The target was a bacterial HIT family hydrolase.

Target sequence: MTYVEDTDREDEACPFCITIDQENSLPGLVVHTGNTSYVSLNLYPYNNGHLLVLPFRHVSDLVELTQEEASEMMAFLVEARTVLEKALVPDGYNIGTNLGSAAGAGIPGHVHFHVVPRWNGDTNFMPVTGDVKVLPETLAQTRERITTAWKNL

Starting minibinder: SEEELDKYAQQVIDYLKEERQFFLNKAEEVRKNEKDPKKRKKRVRRAKAYANLVLMMIDAIKQAKERGPYVLKNRAEFFMELIEEMKKSLN

Predicted complex (target, then binder):
Amino acid sequence: MTYVEDTDREDEACPFCITIDQENSLPGLVVHTGNTSYVSLNLYPYNNGHLLVLPFRHVSDLVELTQEEASEMMAFLVEARTVLEKALVPDGYNIGTNLGSAAGAGIPGHVHFHVVPRWNGDTNFMPVTGDVKVLPETLAQTRERITTAWKNL
Amino acid sequence: SEEELDKYAQQVIDYLKEERQFFLNKAEEVRKNEKDPKKRKKRVRRAKAYANLVLMMIDAIKQAKERGPYVLKNRAEFFMELIEEMKKSLN
């Protein structure tokens, strides 16, 4: 998502930066917090359980990450994959990042990794209600399952 | 129907545009009324970031419409709940 107004955003107005404010975190999106980085729900979930792993600092590229940030974020990618397996039991995962707006990053000023759970056939837009053994759930219900699973790691 | 889906999506987008304006207005209110420079900067930054988050929600609704009525309704309801949470965090 990029509007002309959004291309003028700076550190002060970045949604990713304010999510981690110590006194006023936004609990509806944040599912796990570390020393240098955190895990959040994606507002554009292609599939239920689509997570983002991001550093606290407003940096745009992998080359700007400190060793501690890179190490913790990799650990969080592993934890996210583990949590999603326990919470949602997907058939597979896509994990990666888009650097820069040309690669499709929605907020190119703040680097983030995607963890996308996948189910066989999901690229054909098969309705969730077509699987009678798996009840559809809201994004809020998905958030609850993920945060609970993370607490029990 | 496609016509009903388009109408619902537009209603949600219009609602979100109003909520974005709410956060922008809150940022201006804080800028004018908060006397502590550090607290003012922090509160304005939060309100503006929330306004930017709502822009992301609007785009997400446009994409959800292309995925069908269930995805659209599910995402819209989550966003409405999240906006109420965002408003509470500003108080």
């Amino acid at each position: 998502m990029t509007y002309v107004e959004d291309t003028d955003r700076e550190d002060e107005a970045c949604p990713f930066c304010i999510t981690i404010d110590q006194e006023n975190s936004l609990p509806g999106l944040v599912v796990h917090t570390g020393n240098t980085s955190y895990v959040s729900l994606n507002l554009y979930p292609y599939n239920n359980g689509h997570l983002l792993v991001l550093p606290f600092r407003h940096v745009s590229d992998l080359v700007e990450l400190t060793q501690e940030e890179a190490s913790e974020m990799m650990a969080f990618l592993v934890e996210a994959r583990t949590v999603l397996e326990k919470a949602l039991v997907p058939d597979g995962y896509n994990i990666g990042t888009n650097l820069g707006s040309a690669a499709g990053a929605g907020i190119p000023g703040h680097v983030h990794f995607h963890v996308v759970p996948r189910w066989n056939g999901d690229t054909n837009f098969m309705p969730v209600t077509g699987d009678v053994k798996v009840l559809p759930e809201t994004l809020a219900q998905t958030r609850e399952r993920i945060t609970t699973a993370w607490k029990n790691l | 129907s496609e016509e009903e889906l388009d109408k619902y999506a537009q209603q949600v987008i219009d609602y979100l545009k109003e909520e974005r304006q709410f956060f922008l207005n809150k940022a201006e209110e804080v800028r004018k009324n908060e006397k502590d420079p550090k607290k003012r900067k922090k509160r304005v930054r939060r309100a503006k970031a929330y306004a930017n988050l709502v822009l992301m929600m609007i785009d997400a609704i446009k994409q959800a419409k292309e995925r069908g009525p269930y995805v659209l309704k599910n995402r819209a309801e989550f966003f409405m709940e999240l906006i109420e949470e965002m408003k509470k965090s500003l108080n």

Every structure and binding outcome here came from computer prediction, and none was measured.

The first mutant combined Q63M and F78T. The binder's Gln63 had rested against the target's Tyr44, and its Phe78 against the target's Leu139 and Ala140. On this prediction, the pair would make binding weaker. The model could not place the mutant reliably. Trading a large ring for small, polar threonine plausibly cost hydrophobic contact, though either substitution could have been responsible.

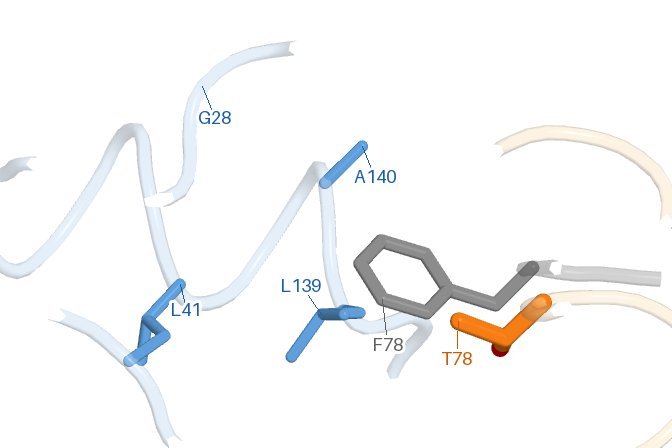
F78T beside the target's Leu41, Leu139 and Ala140, with the old side chain gray, the new one orange and target residues blue. Throughout, dashed lines are the polar contacts of just the one model drawn; some don't hold up in repeat predictions, and the text doesn't count them.

Next came A49L and A60F, both in the binder's second helix. Ala49 had sat against the target's Ala13 and Ile18, and Ala60 against its Tyr44. This mutant was expected to bind less avidly than the running best, still the starting design. Its position on the target was uncertain, but one or both larger side chains may have crowded a close fit.

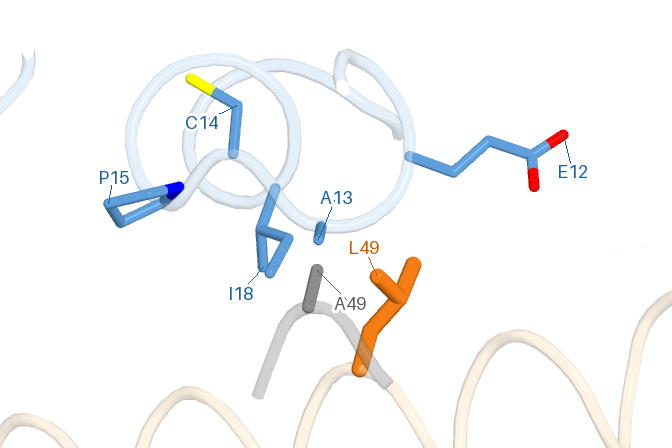
A49L near the target's Ala13, Pro15 and Ile18.

F78V changed only the third-helix ring that lay on the target's Leu139 and Ala140. The predicted effect was weaker binding, and no dependable pose emerged. Since valine is also hydrophobic, the ring's reach and broad surface probably mattered, which would fit the threonine mutant too.

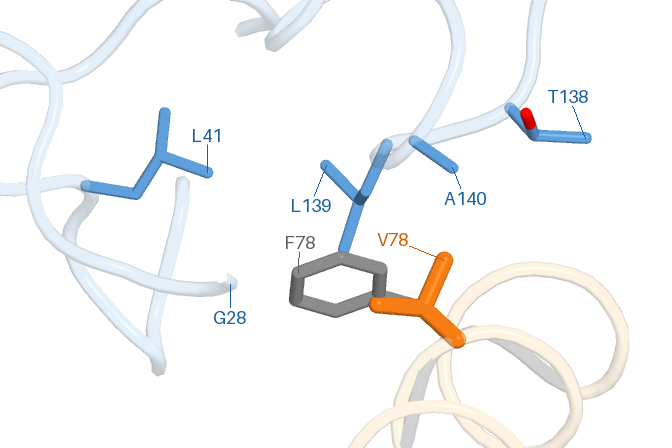
F78V, laid onto the earlier design's pose, near the target's Leu41, Leu139 and Ala140.

K48R, M56A and Y70L came together. The binder's Lys48 had grazed the target's Ala13, Met56 had nestled against Leu43, Tyr44 and Ile107, and Tyr70 had touched Pro136. The variant was predicted to bind worse, with no trustworthy placement. Losing methionine's long nonpolar chain was a plausible cause, although it was not isolated.

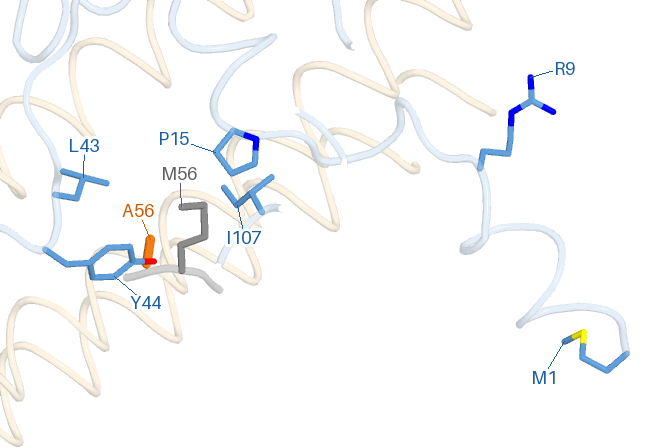
M56A beside the target's Leu43, Tyr44 and Ile107.

Y50M replaced a second-helix tyrosine that leaned on the target's Ile18 and Leu26. The modelled interaction gained strength, and this mutant became the running best. Met50 kept the Ile18 contact but gave up Leu26, so the contacts alone did not explain the gain. Perhaps a flexible chain fitted this nonpolar patch more comfortably than a rigid, hydroxyl-bearing ring.

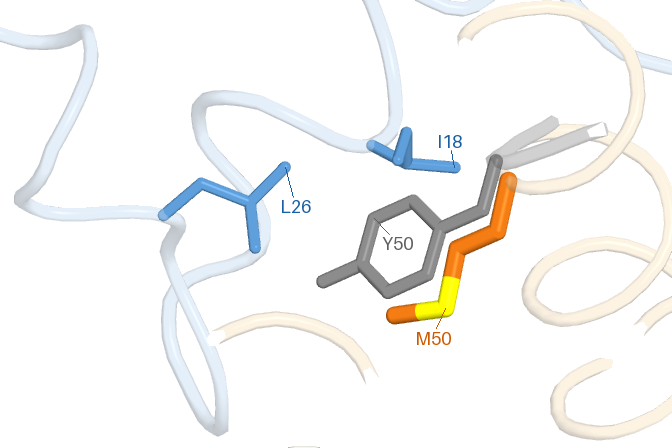
Y50M with the target's Ile18 and Leu26.

E85R altered a third-helix glutamate that hydrogen-bonded to the backbone of the target's Gly28. On this prediction, it would make binding weaker. The pose was unreliable, but arginine reverses the charge and cannot accept a hydrogen bond through its side chain as glutamate can.

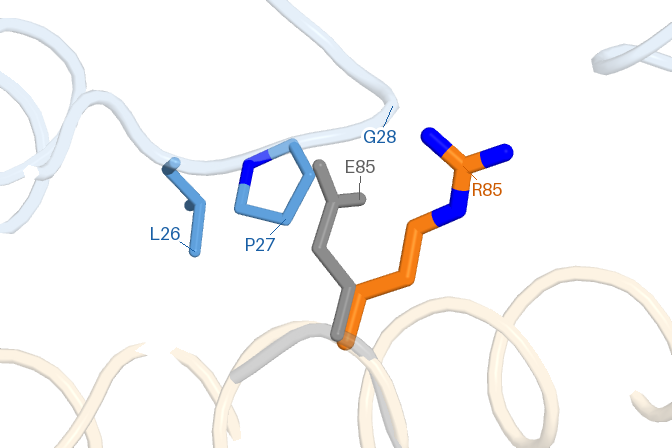
E85R near the target's Leu26, Pro27 and Gly28.

E85W put tryptophan in place of that same partner of the target's Gly28. The mutant was expected to bind less avidly than the running best. Trp85 lay against the target's Pro27 and Gly28, but the hydrogen bond vanished, as did the contact between the binder's Arg75 and the target's Pro45. Both replacements thus suggested that this loop preferred a hydrogen-bond acceptor.

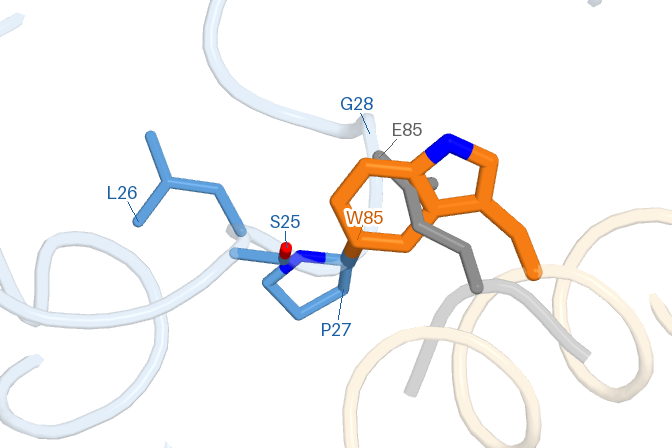
E85W beside the target's Pro27 and Gly28.

R46S was paired with M86I. The binder's Arg46 had formed a salt bridge with the target's Asp21 and hydrogen bonds to the backbone of Ile18 and Asn24, while Met86 touched the target's Leu26. The computed effect was weaker binding. The complex was too uncertain to inspect, but serine was probably too short for those polar partners, and branched isoleucine may also have fitted poorly.

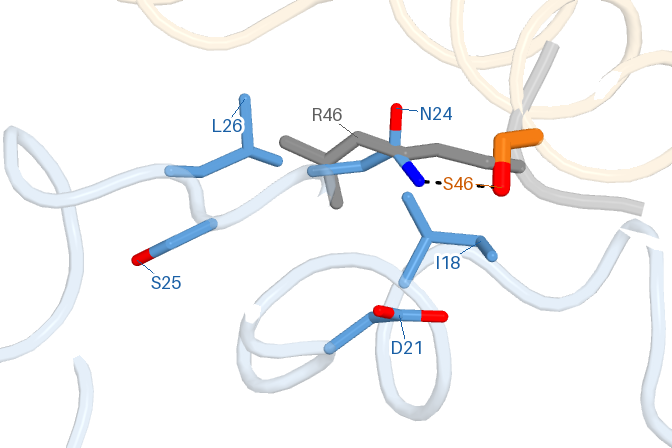
R46S near the target's Ile18, Asp21 and Asn24.

The next mutant carried K48S, M56V and Y70I. In the running best, Lys48 skimmed the target's Glu12 and Ala13, Met56 contacted Pro15, Leu43, Tyr44 and Ile107, and Tyr70 met Leu135. This variant was computed to bind worse. Ser48 remained peripheral, Val56 no longer reached Pro15 or Ile107, and Ile70 only brushed Pro136. The binder's Asp59 gained a hydrogen bond to Tyr44, but Arg46 lost its salt bridge. Thinner packing may have contributed, as with the earlier changes at these positions.

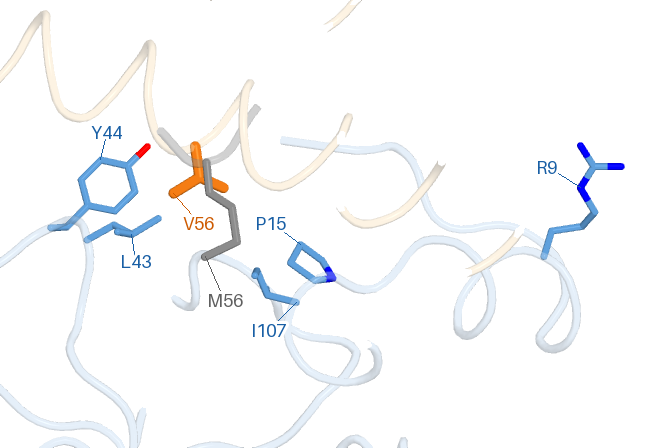
M56V among the target's Pro15, Leu43, Tyr44 and Ile107.

Then came A60H with R67N. The binder's Ala60 had adjoined the target's Tyr44, and Arg67 had hydrogen-bonded to the backbone of the target's Pro45 and Tyr46. The predicted interaction lost strength, and the pose was left unresolved. Histidine might have crowded Tyr44, or asparagine might have fallen short of that backbone.

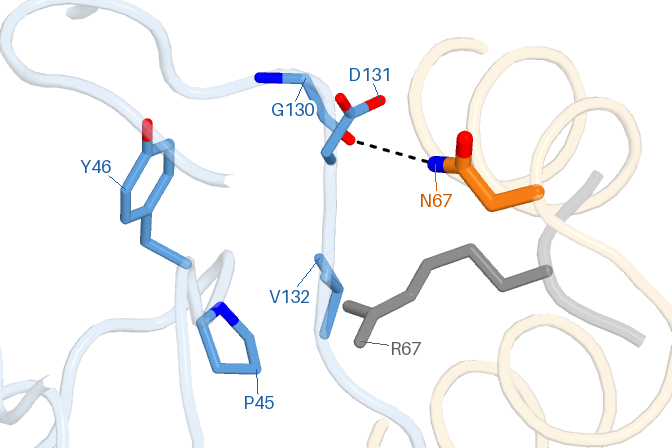
R67N near the target's Pro45 and Tyr46.

L53Q, A60L and G68Y were introduced together. The binder's Leu53 had covered the target's Pro15 and Leu43, Ala60 faced Tyr44, and Gly68, in a loop, had no consistent partner. On this prediction, the trio would make binding much weaker. No credible pose was found. A polar amide on a hydrophobic patch, extra bulk at position 60 and the loss of a flexible glycine were all possible causes.

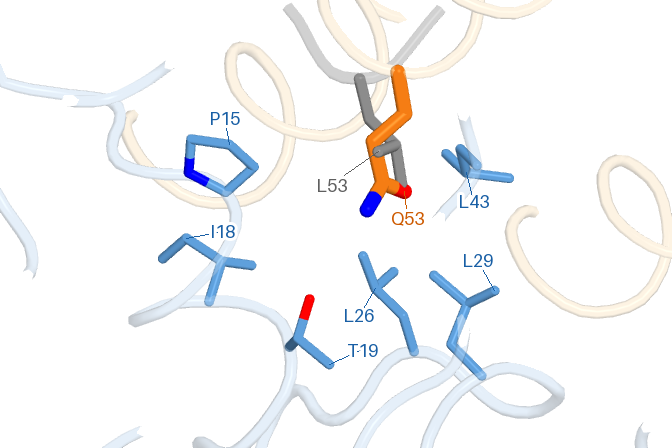
L53Q near the target's Pro15, Ile18 and Leu43.

A49G was combined with N74D. The binder's Ala49 had touched the target's Ala13 and Ile18, while Asn74 lay against Thr138 and hydrogen-bonded to the backbone of Leu139. The mutant was expected to bind far more avidly, and became the running best. Gly49 lightly skirted Ala13, Cys14, Pro15 and Ile18, while Asp74 kept its predecessor's contacts and also packed against Leu139. Elsewhere, the binder's Lys48 reached Glu10, Arg75 reached Leu139, and Asp59 hydrogen-bonded to Tyr44.

Glycine may have let the helix settle closer, consistent with the earlier leucine result. Aspartate, meanwhile, is well suited to accepting a hydrogen bond from a backbone amide. The credit could not be divided between them.

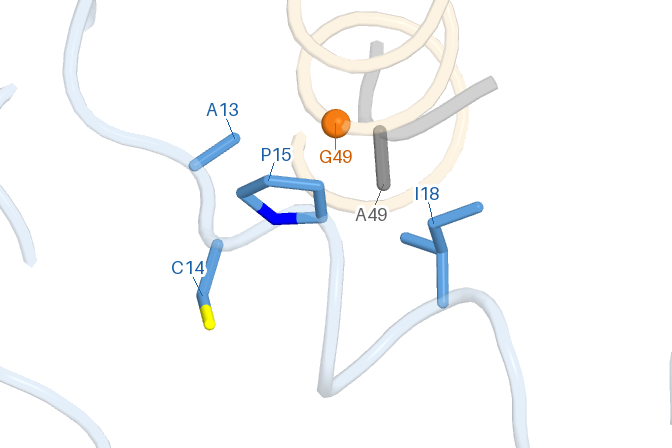
A49G beside the target's Ala13, Cys14, Pro15 and Ile18.

Q11E, R75E and N91Q followed. The binder's Gln11 and Asn91 had no regular contact with the target, whereas Arg75 lay against its Pro45 and Leu139. The predicted effect was stronger binding, and all three substitutions were carried forward. Positions 11 and 91 stayed clear of the target, and Glu75 only grazed Leu139. The binder shifted, losing the Arg46 salt bridge along with the contacts of Lys48 with the target's Glu10 and Met56 with its Ile107. These changes offered no clear explanation for the improvement.

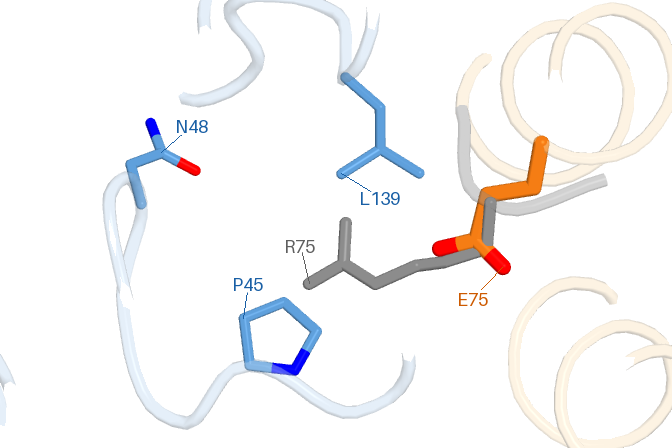
R75E near the target's Pro45 and Leu139.

S1G and E75V changed the binder's first residue, which had no steady partner, and the glutamate brushing the target's Leu139. The variant was predicted to bind worse. Gly1 stayed uninvolved, while in a shifted pose Val75 met the target's Pro45 and Arg46 recovered its salt bridge. The binder's Met56 lost its backbone hydrogen bond to Tyr44, which may have mattered. Restoring those other contacts was evidently not enough.

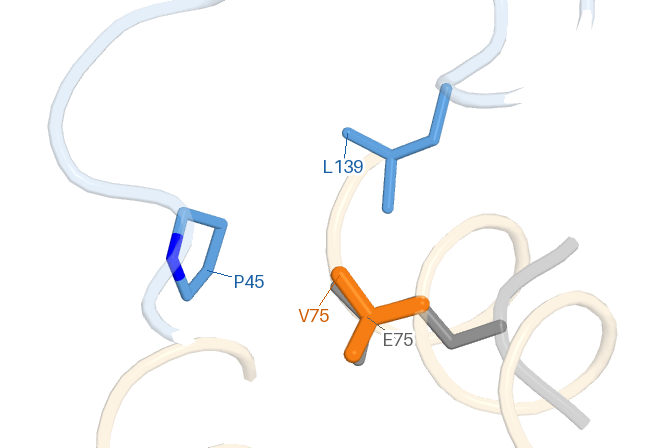
E75V near the target's Pro45 and Leu139.

L53K, F78M and L82T altered three hydrophobic binder residues. Leu53 had contacted the target's Pro15, Ile18 and Leu43; Phe78 its Leu41, Leu139 and Ala140; and Leu82 its Leu26, Gly28 and Leu29. The computed interaction lost strength. As the binder moved, Lys53 lost Leu43, Met78 exchanged Leu41 for Leu29, and Thr82 retained only Gly28. The binder's Glu85 also lost its hydrogen bond. Poorer coverage of the target's leucines was a reasonable explanation.

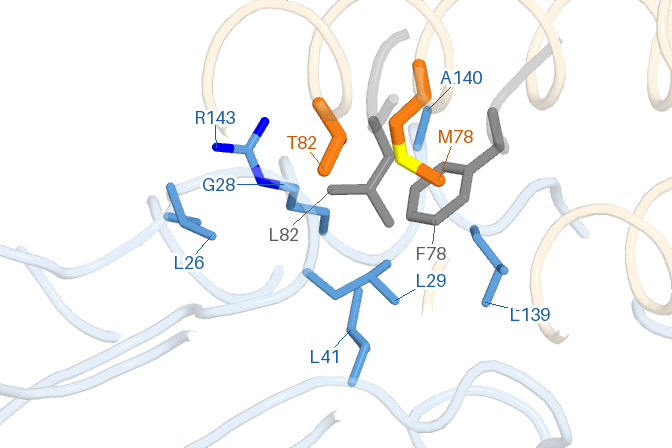
F78M and L82T among the target's Leu26, Gly28, Leu29, Leu41, Leu139 and Ala140.

Another mutant brought together R46L, M57L and F79L. The binder's Arg46 had packed against the target's Ile18 and hydrogen-bonded to its backbone, while Met57 grazed the target's Leu43 and Phe79 rested on it. On this prediction, the combination would make binding much weaker. Leu46 still touched Ile18, but without the hydrogen bond. In the shifted pose, Leu57 pressed on Leu43, while Leu79 scarcely reached it and the binder's Leu53 lost it. Both the missing bond and the disturbed packing may have contributed.

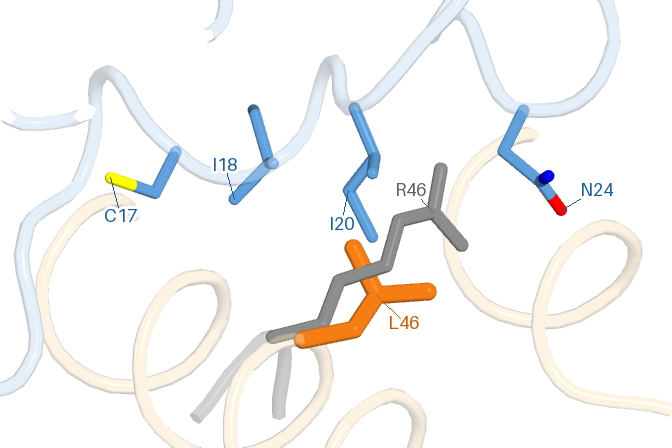
R46L near the target's Ile18, Ile20 and Asn24.

The best design overall therefore carried Q11E, A49G, Y50M, N74D, R75E and N91Q. It was predicted to bind far better than the starting design, with a confidently modelled interface.

Final minibinder: SEEELDKYAQEVIDYLKEERQFFLNKAEEVRKNEKDPKKRKKRVRRAKGMANLVLMMIDAIKQAKERGPYVLKDEAEFFMELIEEMKKSLQ

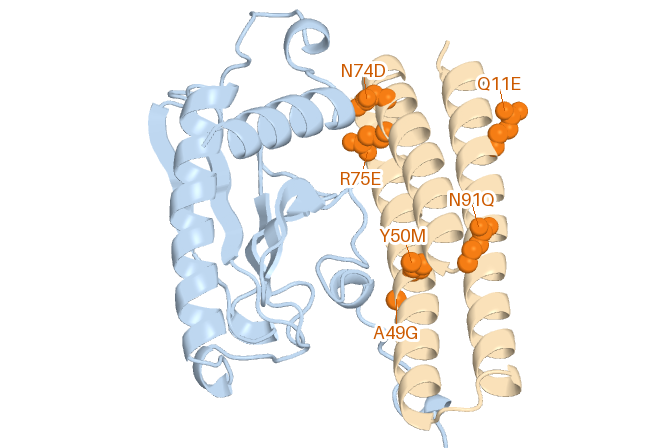
The final complex, with the target pale blue, the binder pale orange and side chains that differ from the start as orange spheres.

Taken together, the predictions favored substantial nonpolar side chains along the binder's second and third helices. Met50, Leu53, Met56 and Phe79 covered the target's Pro15, Ile18, Leu43 and Tyr44. Phe78 lay on its Leu41, Leu139 and Ala140, and Leu82 and Met86 served the loop around its Leu26. Small residues were favored at binder positions 49 and 60, as were polar groups able to bond to the target's backbone: Arg46 to Ile18, Asp74 to Leu139 and Glu85 to Gly28. Glutamate at position 75 was also favored, for reasons that remained unclear.

The predictions argued most directly against shrinking Phe78 or replacing Glu85 with arginine or tryptophan, since those substitutions were tested alone. More tentatively, they discouraged bulk at positions 49 and 60, polar residues at 53 and 82, shorter side chains at 56, and the removal of Arg46.